The starting design was a helical minibinder of 84 residues, set against bacterial large ribosomal subunit protein bL9.

Target sequence: MKVILRADITSLGQLGDIKEVAEGYARNYLIPRSLVLEATPGNMKLWEREKEKYEKHKEEKKKAARELAEKLEKISLTVPVKVGEGGKVFGSVTNAHIARGLEENGFKVEKHDILLSEPIKEIGAFTVEIRLHPEVNGALKIWVVEEKSDKE

Starting binder sequence: SELDAIRRRIRRAKRRVEREAKNPKLRKMMERLVRKMESMYRQVKEKIKGMSPKERREEVALLKEVMRALFREVRRLLREDAKQ

Backbone model:
Amino acid sequence: MKVILRADITSLGQLGDIKEVAEGYARNYLIPRSLVLEATPGNMKLWEREKEKYEKHKEEKKKAARELAEKLEKISLTVPVKVGEGGKVFGSVTNAHIARGLEENGFKVEKHDILLSEPIKEIGAFTVEIRLHPEVNGALKIWVVEEKSDKE
Amino acid sequence: SELDAIRRRIRRAKRRVEREAKNPKLRKMMERLVRKMESMYRQVKEKIKGMSPKERREEVALLKEVMRALFREVRRLLREDAKQ
């Protein structure tokens, strides 16, 4: 049975793809959940009309991500930390700390999209990649600096 | 320039570690800090070539802040080494 995907479906395809699936799978799972449409001549004609709209929407999202990546490359995030022996950070700087710092600078980024392979354990200058779109990453400059004492 | 002054301080710290550090463990720690300073200096020097004058000043100021902390730690380790 041929169906038109109404969403990105892992292991099956992307929004708007026409795929052959088992009839039972389509009728008992996919169609009831509004995940696909049966690829009838009428539905195919409707899809042809809507295809340009979906392609435009996809491109707009990708363009917006590229613009955000450009903005991120222009800033430097400063993360103040307490410092121990050898310039080591007490604890570490995690993607949660970076997400919070970005939010304070007007960027709302989920911590899972901050691609930090290991927590940062020392002061210095770092570049961290941020996933903005499946095909677009931004590069964020981070300065980990010693926190100034307010009491001394 | 401010970057030239930073480079000279790093070189002086490196020479001081080479001459004065006696304890092998503390020496390795100080040598690591000096290598980190050298790496950051090179990265900033290269990066600022593409920046506006304002952006250059801000980046160098952050480098100076980090360097101040690292120079202080090298001096602390040299004092600890001298007690050994």
């Amino acid at each position: 049975m041929k169906v038109i995907l109404r969403a990105d479906i892992t292991s099956l395809g992307q929004l708007g793809d026409i795929k052959e699936v088992a009839e039972g799978y389509a009728r008992n799972y996919l169609i009831p959940r509004s995940l696909v449409l049966e690829a009838t001549p009428g539905n195919m004609k409707l899809w042809e009309r809507e295809k340009e709209k979906y392609e435009k929407h996809k491109e707009e999202k990708k363009k917006a991500a590229r613009e955000l990546a450009e903005k991120l490359e222009k800033i430097s995030l400063t993360v103040p930390v307490k410092v121990g022996e050898g310039g080591k950070v007490f604890g570490s700087v995690t993607n949660a700390h970076i997400a919070r710092g970005l939010e304070e600078n007007g960027f709302k980024v989920e911590k899972h999209d901050i691609l930090l392979s290991e927590p940062i354990k020392e002061i210095g200058a770092f570049t961290v990649e941020i996933r903005l779109h499946p095909e677009v990453n931004g590069a964020l400059k981070i300065w980990v600096v010693e926190e100034k004492s307010d009491k001394e | 320039s401010e970057l030239d002054a930073i480079r000279r301080r790093i070189r002086r710290a490196k020479r001081r570690v080479e001459r004065e550090a006696k304890n092998p463990k503390l020496r390795k720690m100080m040598e690591r800090l000096v290598r980190k300073m050298e790496s950051m200096y090179r990265q900033v020097k290269e990066k600022i070539k593409g920046m506006s004058p304002k952006e250059r000043r801000e980046e160098v100021a952050l480098l100076k802040e980090v360097m101040r902390a690292l120079f202080r730690e090298v001096r602390r380790l040299l004092r600890e080494d001298a007690k050994q």

All structures and outcomes described here were computed rather than measured.

The binder lay with its second and third helices across the target's strands and neighbouring loops. Its Val44, Leu62, Leu63, Val66 and Leu70 covered a hydrophobic patch formed by target Trp143 and Ile123. Around this patch, charged binder side chains reached target Glu122, Glu146 and the glycine-rich loop from Gly84 to Lys88. Each variant made one replacement in the template, meaning the best design so far, and was compared with it. Only a replacement that improved on the template was carried forward.

R32Y replaced binder Arg32 on the second helix, which formed a salt bridge with target Glu122 while lying near the positive charge of target Lys88. It rendered the binder less potent in predicted binding. The variant could not be placed reliably on the target, but the loss of the charge pair was a plausible cause.

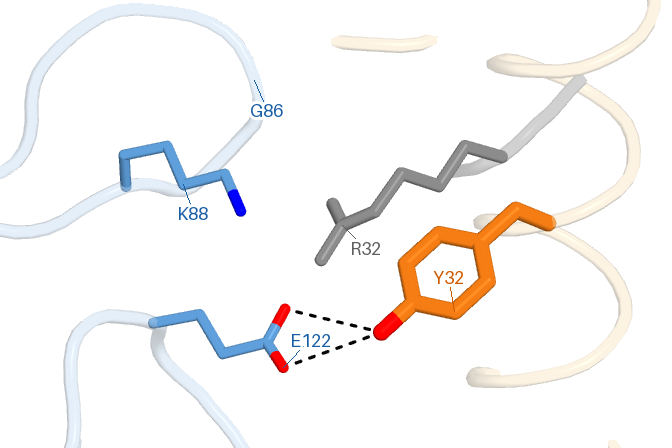
R32Y beside target Gly86, Lys88 and Glu122, with the old side chain in gray, the new one in orange and target residues in blue. Each close-up shows one of several predicted models, with close polar atoms joined by dashes; the text follows the consensus of the predictions, so the two can differ.

E65Q removed the charge of binder Glu65 on the third helix, which only grazed target Val145, Glu146 and Lys148. Predicted target engagement was comparable to the template's. Gln65 rested against Val145, apparently too peripheral a contact to matter.

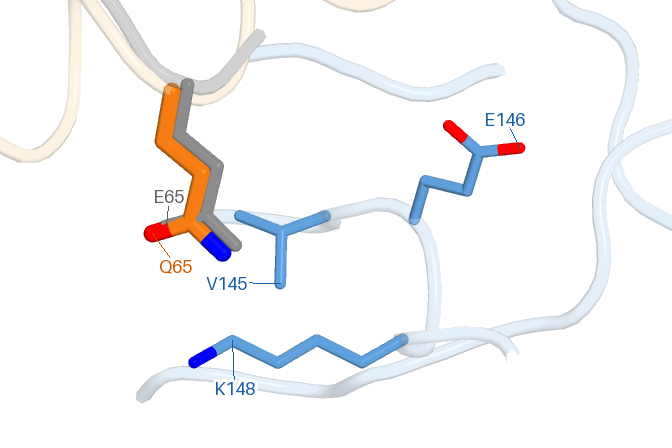
E65Q beside target Val145, Glu146 and Lys148.

R32A cut binder Arg32, the partner of target Glu122, back to a methyl group. Relative to the template, predicted binding deteriorated, and no dependable pose emerged. Since a small side chain fared poorly just as a large ring had, the missing arginine seemed a better explanation than crowding.

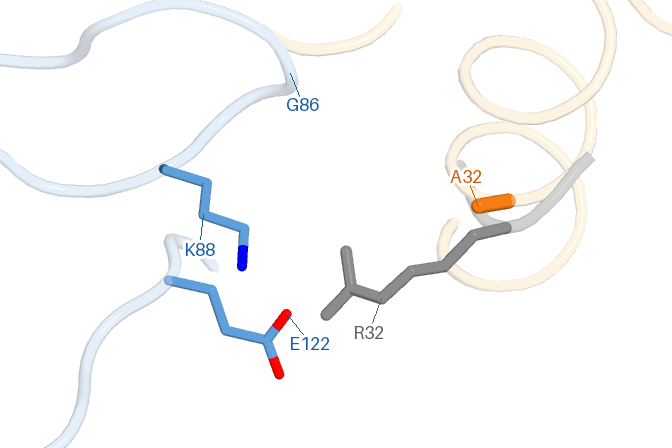
R32A beside target Gly86, Lys88 and Glu122.

E65M put a flexible, nonpolar side chain where binder Glu65 skimmed target Val145 and its neighbours. With this replacement, the predicted strength of the interaction was essentially undisturbed. Met65 lay against Val145, while binder Lys47 lost its packing with target Lys141. Extra hydrophobicity at this edge seemed to bring no net benefit.

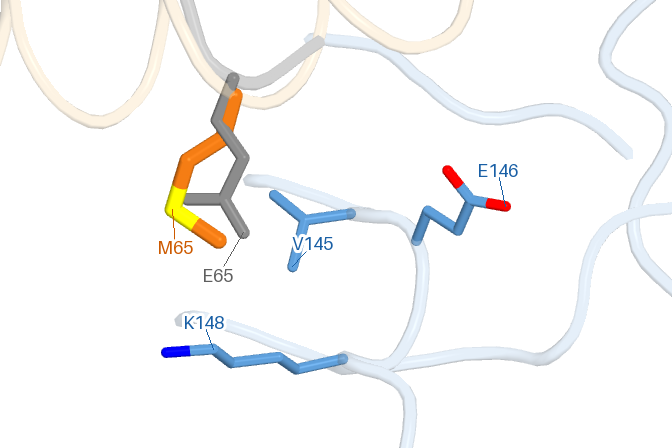
E65M beside target Val145, Glu146 and Lys148.

R72V exchanged binder Arg72, which reached from the third helix to form a salt bridge with target Glu146, for a short, branched residue. Introducing it lowered predicted binding. The new contacts were uncertain, but valine cannot pair with a carboxylate and suits a helix less well, and either could have contributed.

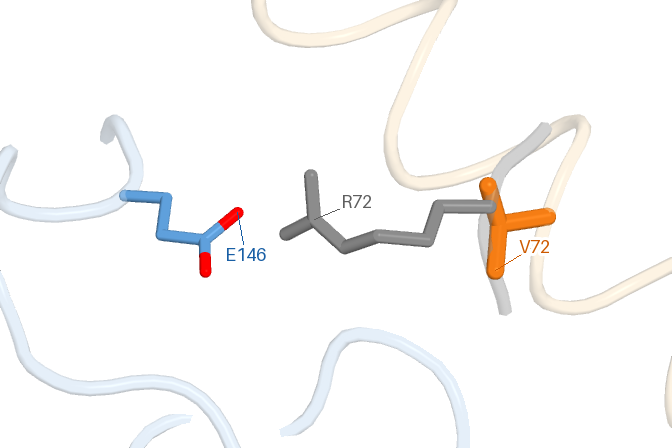
R72V beside target Glu146.

M40I altered binder Met40, which lay against target Gly124 from the second helix. It rendered the binder neither more nor less potent in the prediction. Ile40 touched both Gly124 and target Trp143, but binder Val66 lost contact with target Ile123, so gain and loss may have cancelled.

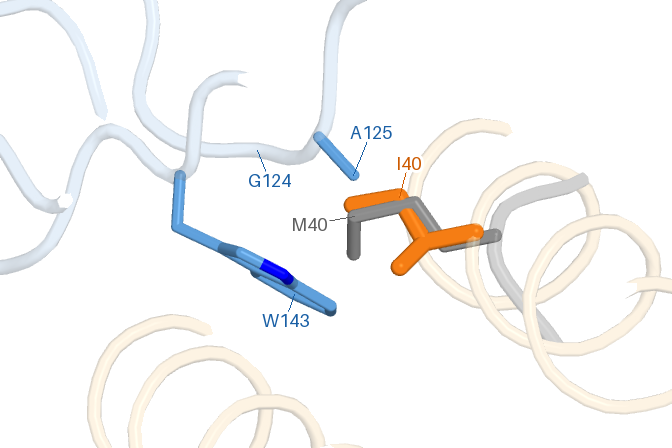
M40I beside target Gly124, Ala125 and Trp143.

E73Y replaced binder Glu73 on the third helix, which leaned on target Glu85 and Gly86 and made a hydrogen bond to the Gly86 backbone. Its effect was to reduce predicted target engagement. No trustworthy pose was available to show why, though a rigid ring may have fitted this part of the loop less well than a flexible polar chain.

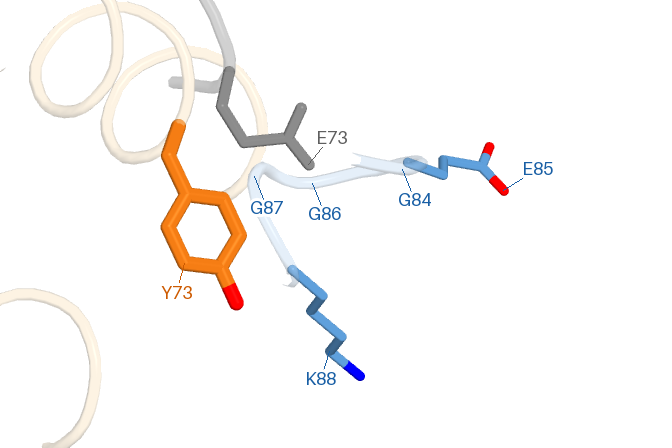
E73Y beside the target loop from Gly84 to Lys88.

E59R reversed the charge of binder Glu59, a third-helix residue that lay against target Trp143 and hydrogen-bonded to it. Relative to the template, predicted binding deteriorated sharply, and the binder's placement became uncertain. Arginine may have brought unwelcome positive charge close to target Lys141 and binder Lys47.

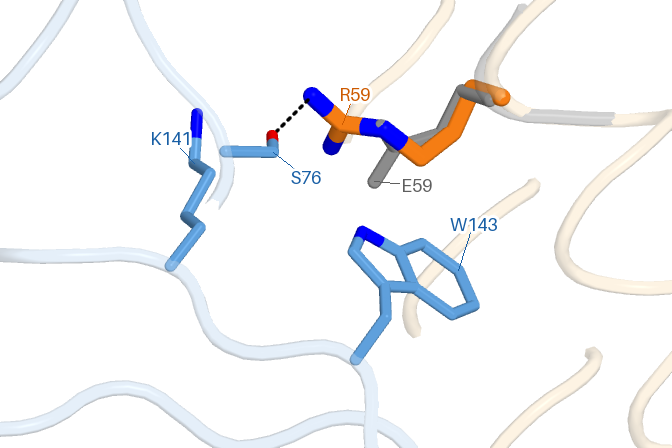
E59R beside target Ser76, Lys141 and Trp143.

R32Q put a neutral amide in place of binder Arg32 and its salt bridge to target Glu122. Due to this replacement, the modelled interaction was severely undermined, leaving no reliable pose. Polarity alone apparently could not stand in for the charge, although the contacts did not explain why the drop was larger than with alanine or tyrosine.

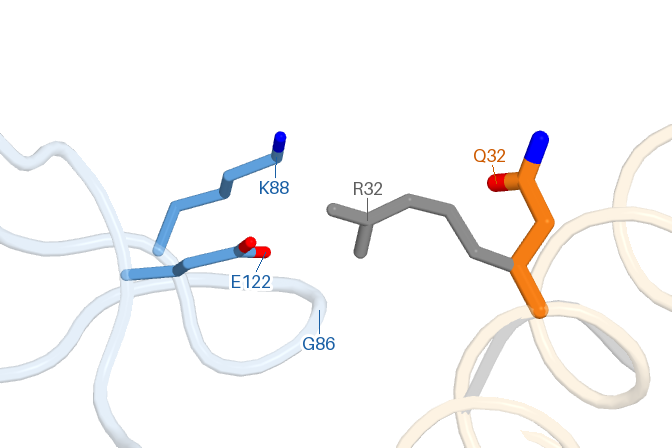
R32Q laid onto the template's pose, beside target Gly86, Lys88 and Glu122.

L62W enlarged binder Leu62, which sat against target Trp143 from the third helix. Introducing it greatly lowered predicted binding. The variant had no well-defined position on the target, and the likely trouble was an indole too large for a space that fitted leucine.

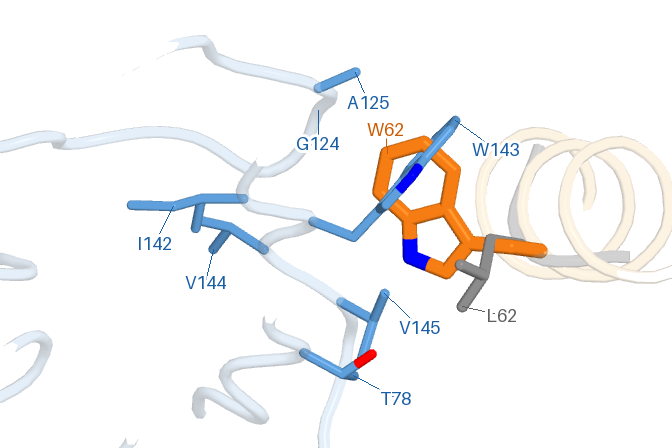
L62W laid onto the template's pose, among target residues including Thr78, Gly124, Trp143 and Val145.

R76Y replaced binder Arg76, which touched target Glu85 from late in the third helix. It rendered the binder more potent in predicted binding, and this variant became the template. Tyr76 lay against both Glu85 and Gly86, probably because glycine leaves the backbone exposed to a flat ring. Elsewhere, binder Arg32 was no longer close to the like charge of target Lys88, while packing was lost between binder Lys47 and target Lys141 and between binder Glu73 and target Glu85.

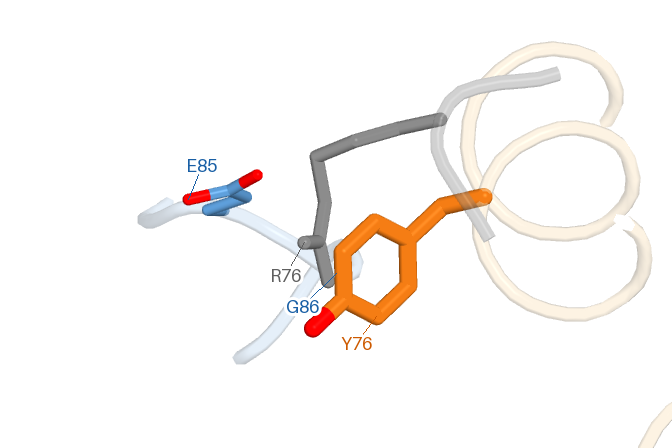
R76Y beside target Glu85 and Gly86.

K36G removed the side chain of binder Lys36 on the second helix, which formed a salt bridge with target Glu122 and a hydrogen bond to the backbone of target Ile123. Predicted target engagement fell far below the template's, and no pose could be trusted. Glycine can make neither side-chain interaction and may also have loosened the helix.

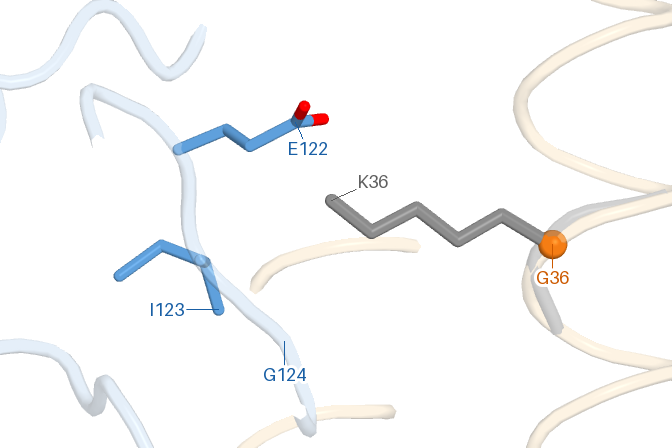
K36G laid onto the template's pose, beside target Glu122, Ile123 and Gly124.

L62Y placed a phenol ring where binder Leu62 met target Trp143. Relative to the template, predicted binding deteriorated steeply, with the new contacts unresolved. Together with the tryptophan variant, this suggested that the site needed a compact aliphatic shape, even though its target partner was aromatic.

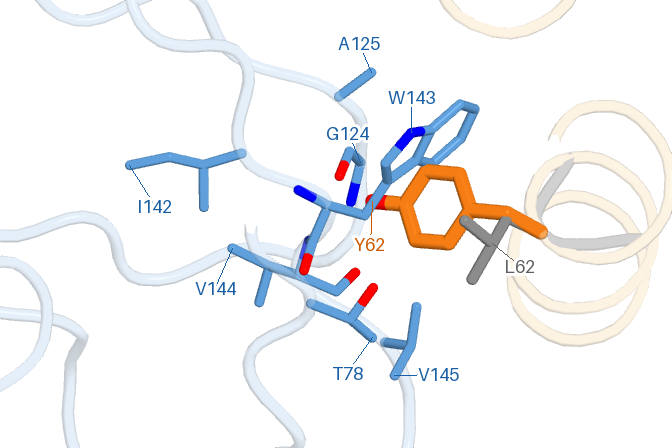
L62Y laid onto the template's pose, among target residues including Thr78, Gly124, Trp143 and Val145.

E73R reversed the charge of binder Glu73, which in this template rested on target Gly86 and Gly87. Due to this replacement, the modelled interaction was reinforced, and Arg73 joined Tyr76 in the template. The arginine hydrogen-bonded to the Gly86 backbone and ran along Gly87 and Lys88, while binder Ala69 gained contact with target Ile123. A long, flexible hydrogen-bond donor could probably follow the loop better than glutamate, or than the tyrosine tried on the earlier template.

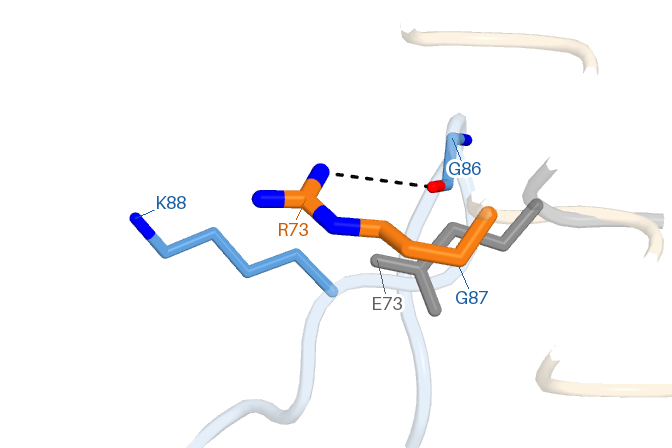
E73R beside target Gly86, Gly87 and Lys88.

A69T added a hydroxyl and a methyl group to binder Ala69, which touched target Ile123 from the third helix. Introducing it raised predicted binding, and it was carried forward. Thr69 kept the Ile123 contact and both touched and hydrogen-bonded to target Glu146. Binder Arg72 also gained hydrogen bonds to the backbone of target Gly84 and Glu85. Threonine's mixed character seemed to suit this border between nonpolar and charged surfaces, though part of the benefit may have come through Arg72.

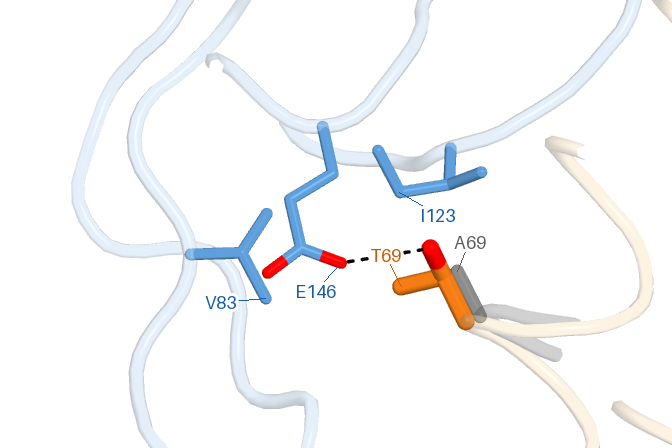
A69T beside target Val83, Ile123 and Glu146.

E65Q was made again, now on a template in which binder Glu65 rested against target Val145. It rendered the binder neither more nor less potent in predicted binding, so glutamate stayed. Gln65 made the same contact, suggesting once more that charge mattered little here.

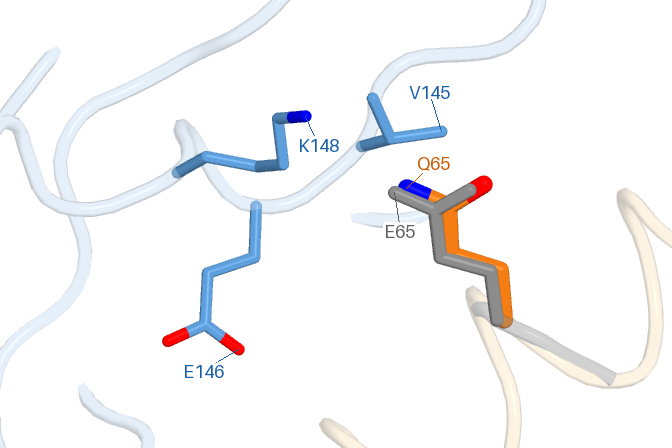
E65Q on the later template, beside target Val145, Glu146 and Lys148.

T69D put a carboxylate in place of binder Thr69, which touched target Ile123 and hydrogen-bonded to target Glu146. Its effect was a large reduction in predicted target engagement. The variant could not be positioned with confidence, but aspartate would probably repel Glu146 and offer Ile123 little nonpolar surface.

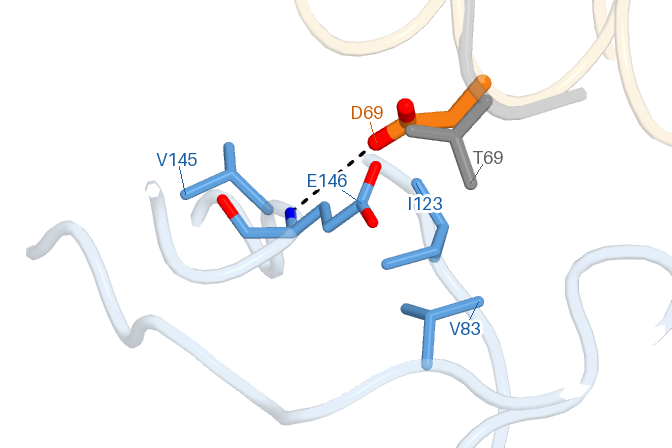
T69D beside target Val83, Ile123, Val145 and Glu146.

E59W replaced binder Glu59, which in this template lay against target Trp143 without the earlier hydrogen bond. Relative to the template, predicted binding remained about the same, and the replacement was not kept. Trp59 touched target Lys141 and Trp143, binder Val66 gained contact with target Gly124, and binder Lys47 was no longer near the like charge of Lys141. These contacts did not explain the lack of a gain. The tolerance of so large a residue did suggest that arginine's difficulty here had been charge more than size.

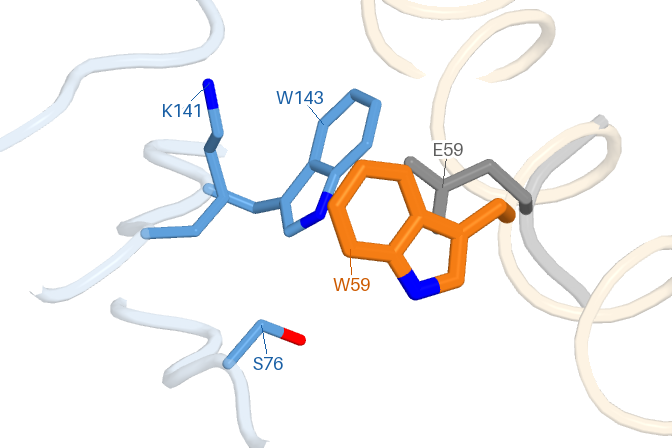
E59W beside target Ser76, Lys141 and Trp143.

The best design overall carried R76Y, E73R and A69T. Its predicted binding was far better than that of the starting design, and its interface was modelled with confidence.

Final binder sequence: SELDAIRRRIRRAKRRVEREAKNPKLRKMMERLVRKMESMYRQVKEKIKGMSPKERREEVALLKEVMRTLFRRVRYLLREDAKQ

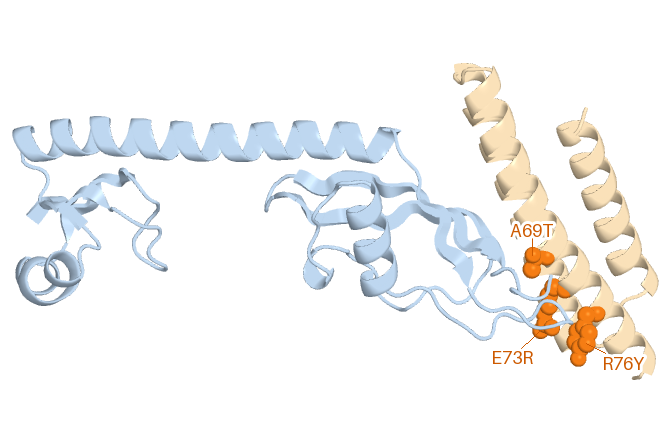
The whole final complex, with the target in pale blue, the binder in pale orange and the side chains changed by A69T, E73R and R76Y as orange spheres.

Against this target, the predictions favored an aliphatic core over Trp143 and Ile123, supplied by binder Val44, Leu62, Leu63, Val66 and Leu70, with methionine or isoleucine at position 40 over target Gly124. Around that core they favored positive side chains facing the target's glutamates: binder Lys36 for Glu122 and Arg72 for Glu146. Arginine was also preferred at binder position 32 in the starting design, although it was not among the final contacts. The gains all came along one face of the third helix, from a small hydroxyl-bearing residue at 69 between target Ile123 and Glu146, a long hydrogen-bond donor at 73 along the glycine-rich loop, and an aromatic ring at 76 over target Gly86.

The predictions disfavored large aromatic residues at binder position 62, tyrosine at 73, arginine at 59, aspartate at 69, and each tested removal of positive charge at 32, 36 or 72. They were indifferent to glutamine or methionine at 65 and to tryptophan at 59, where added contact alone did not improve predicted binding.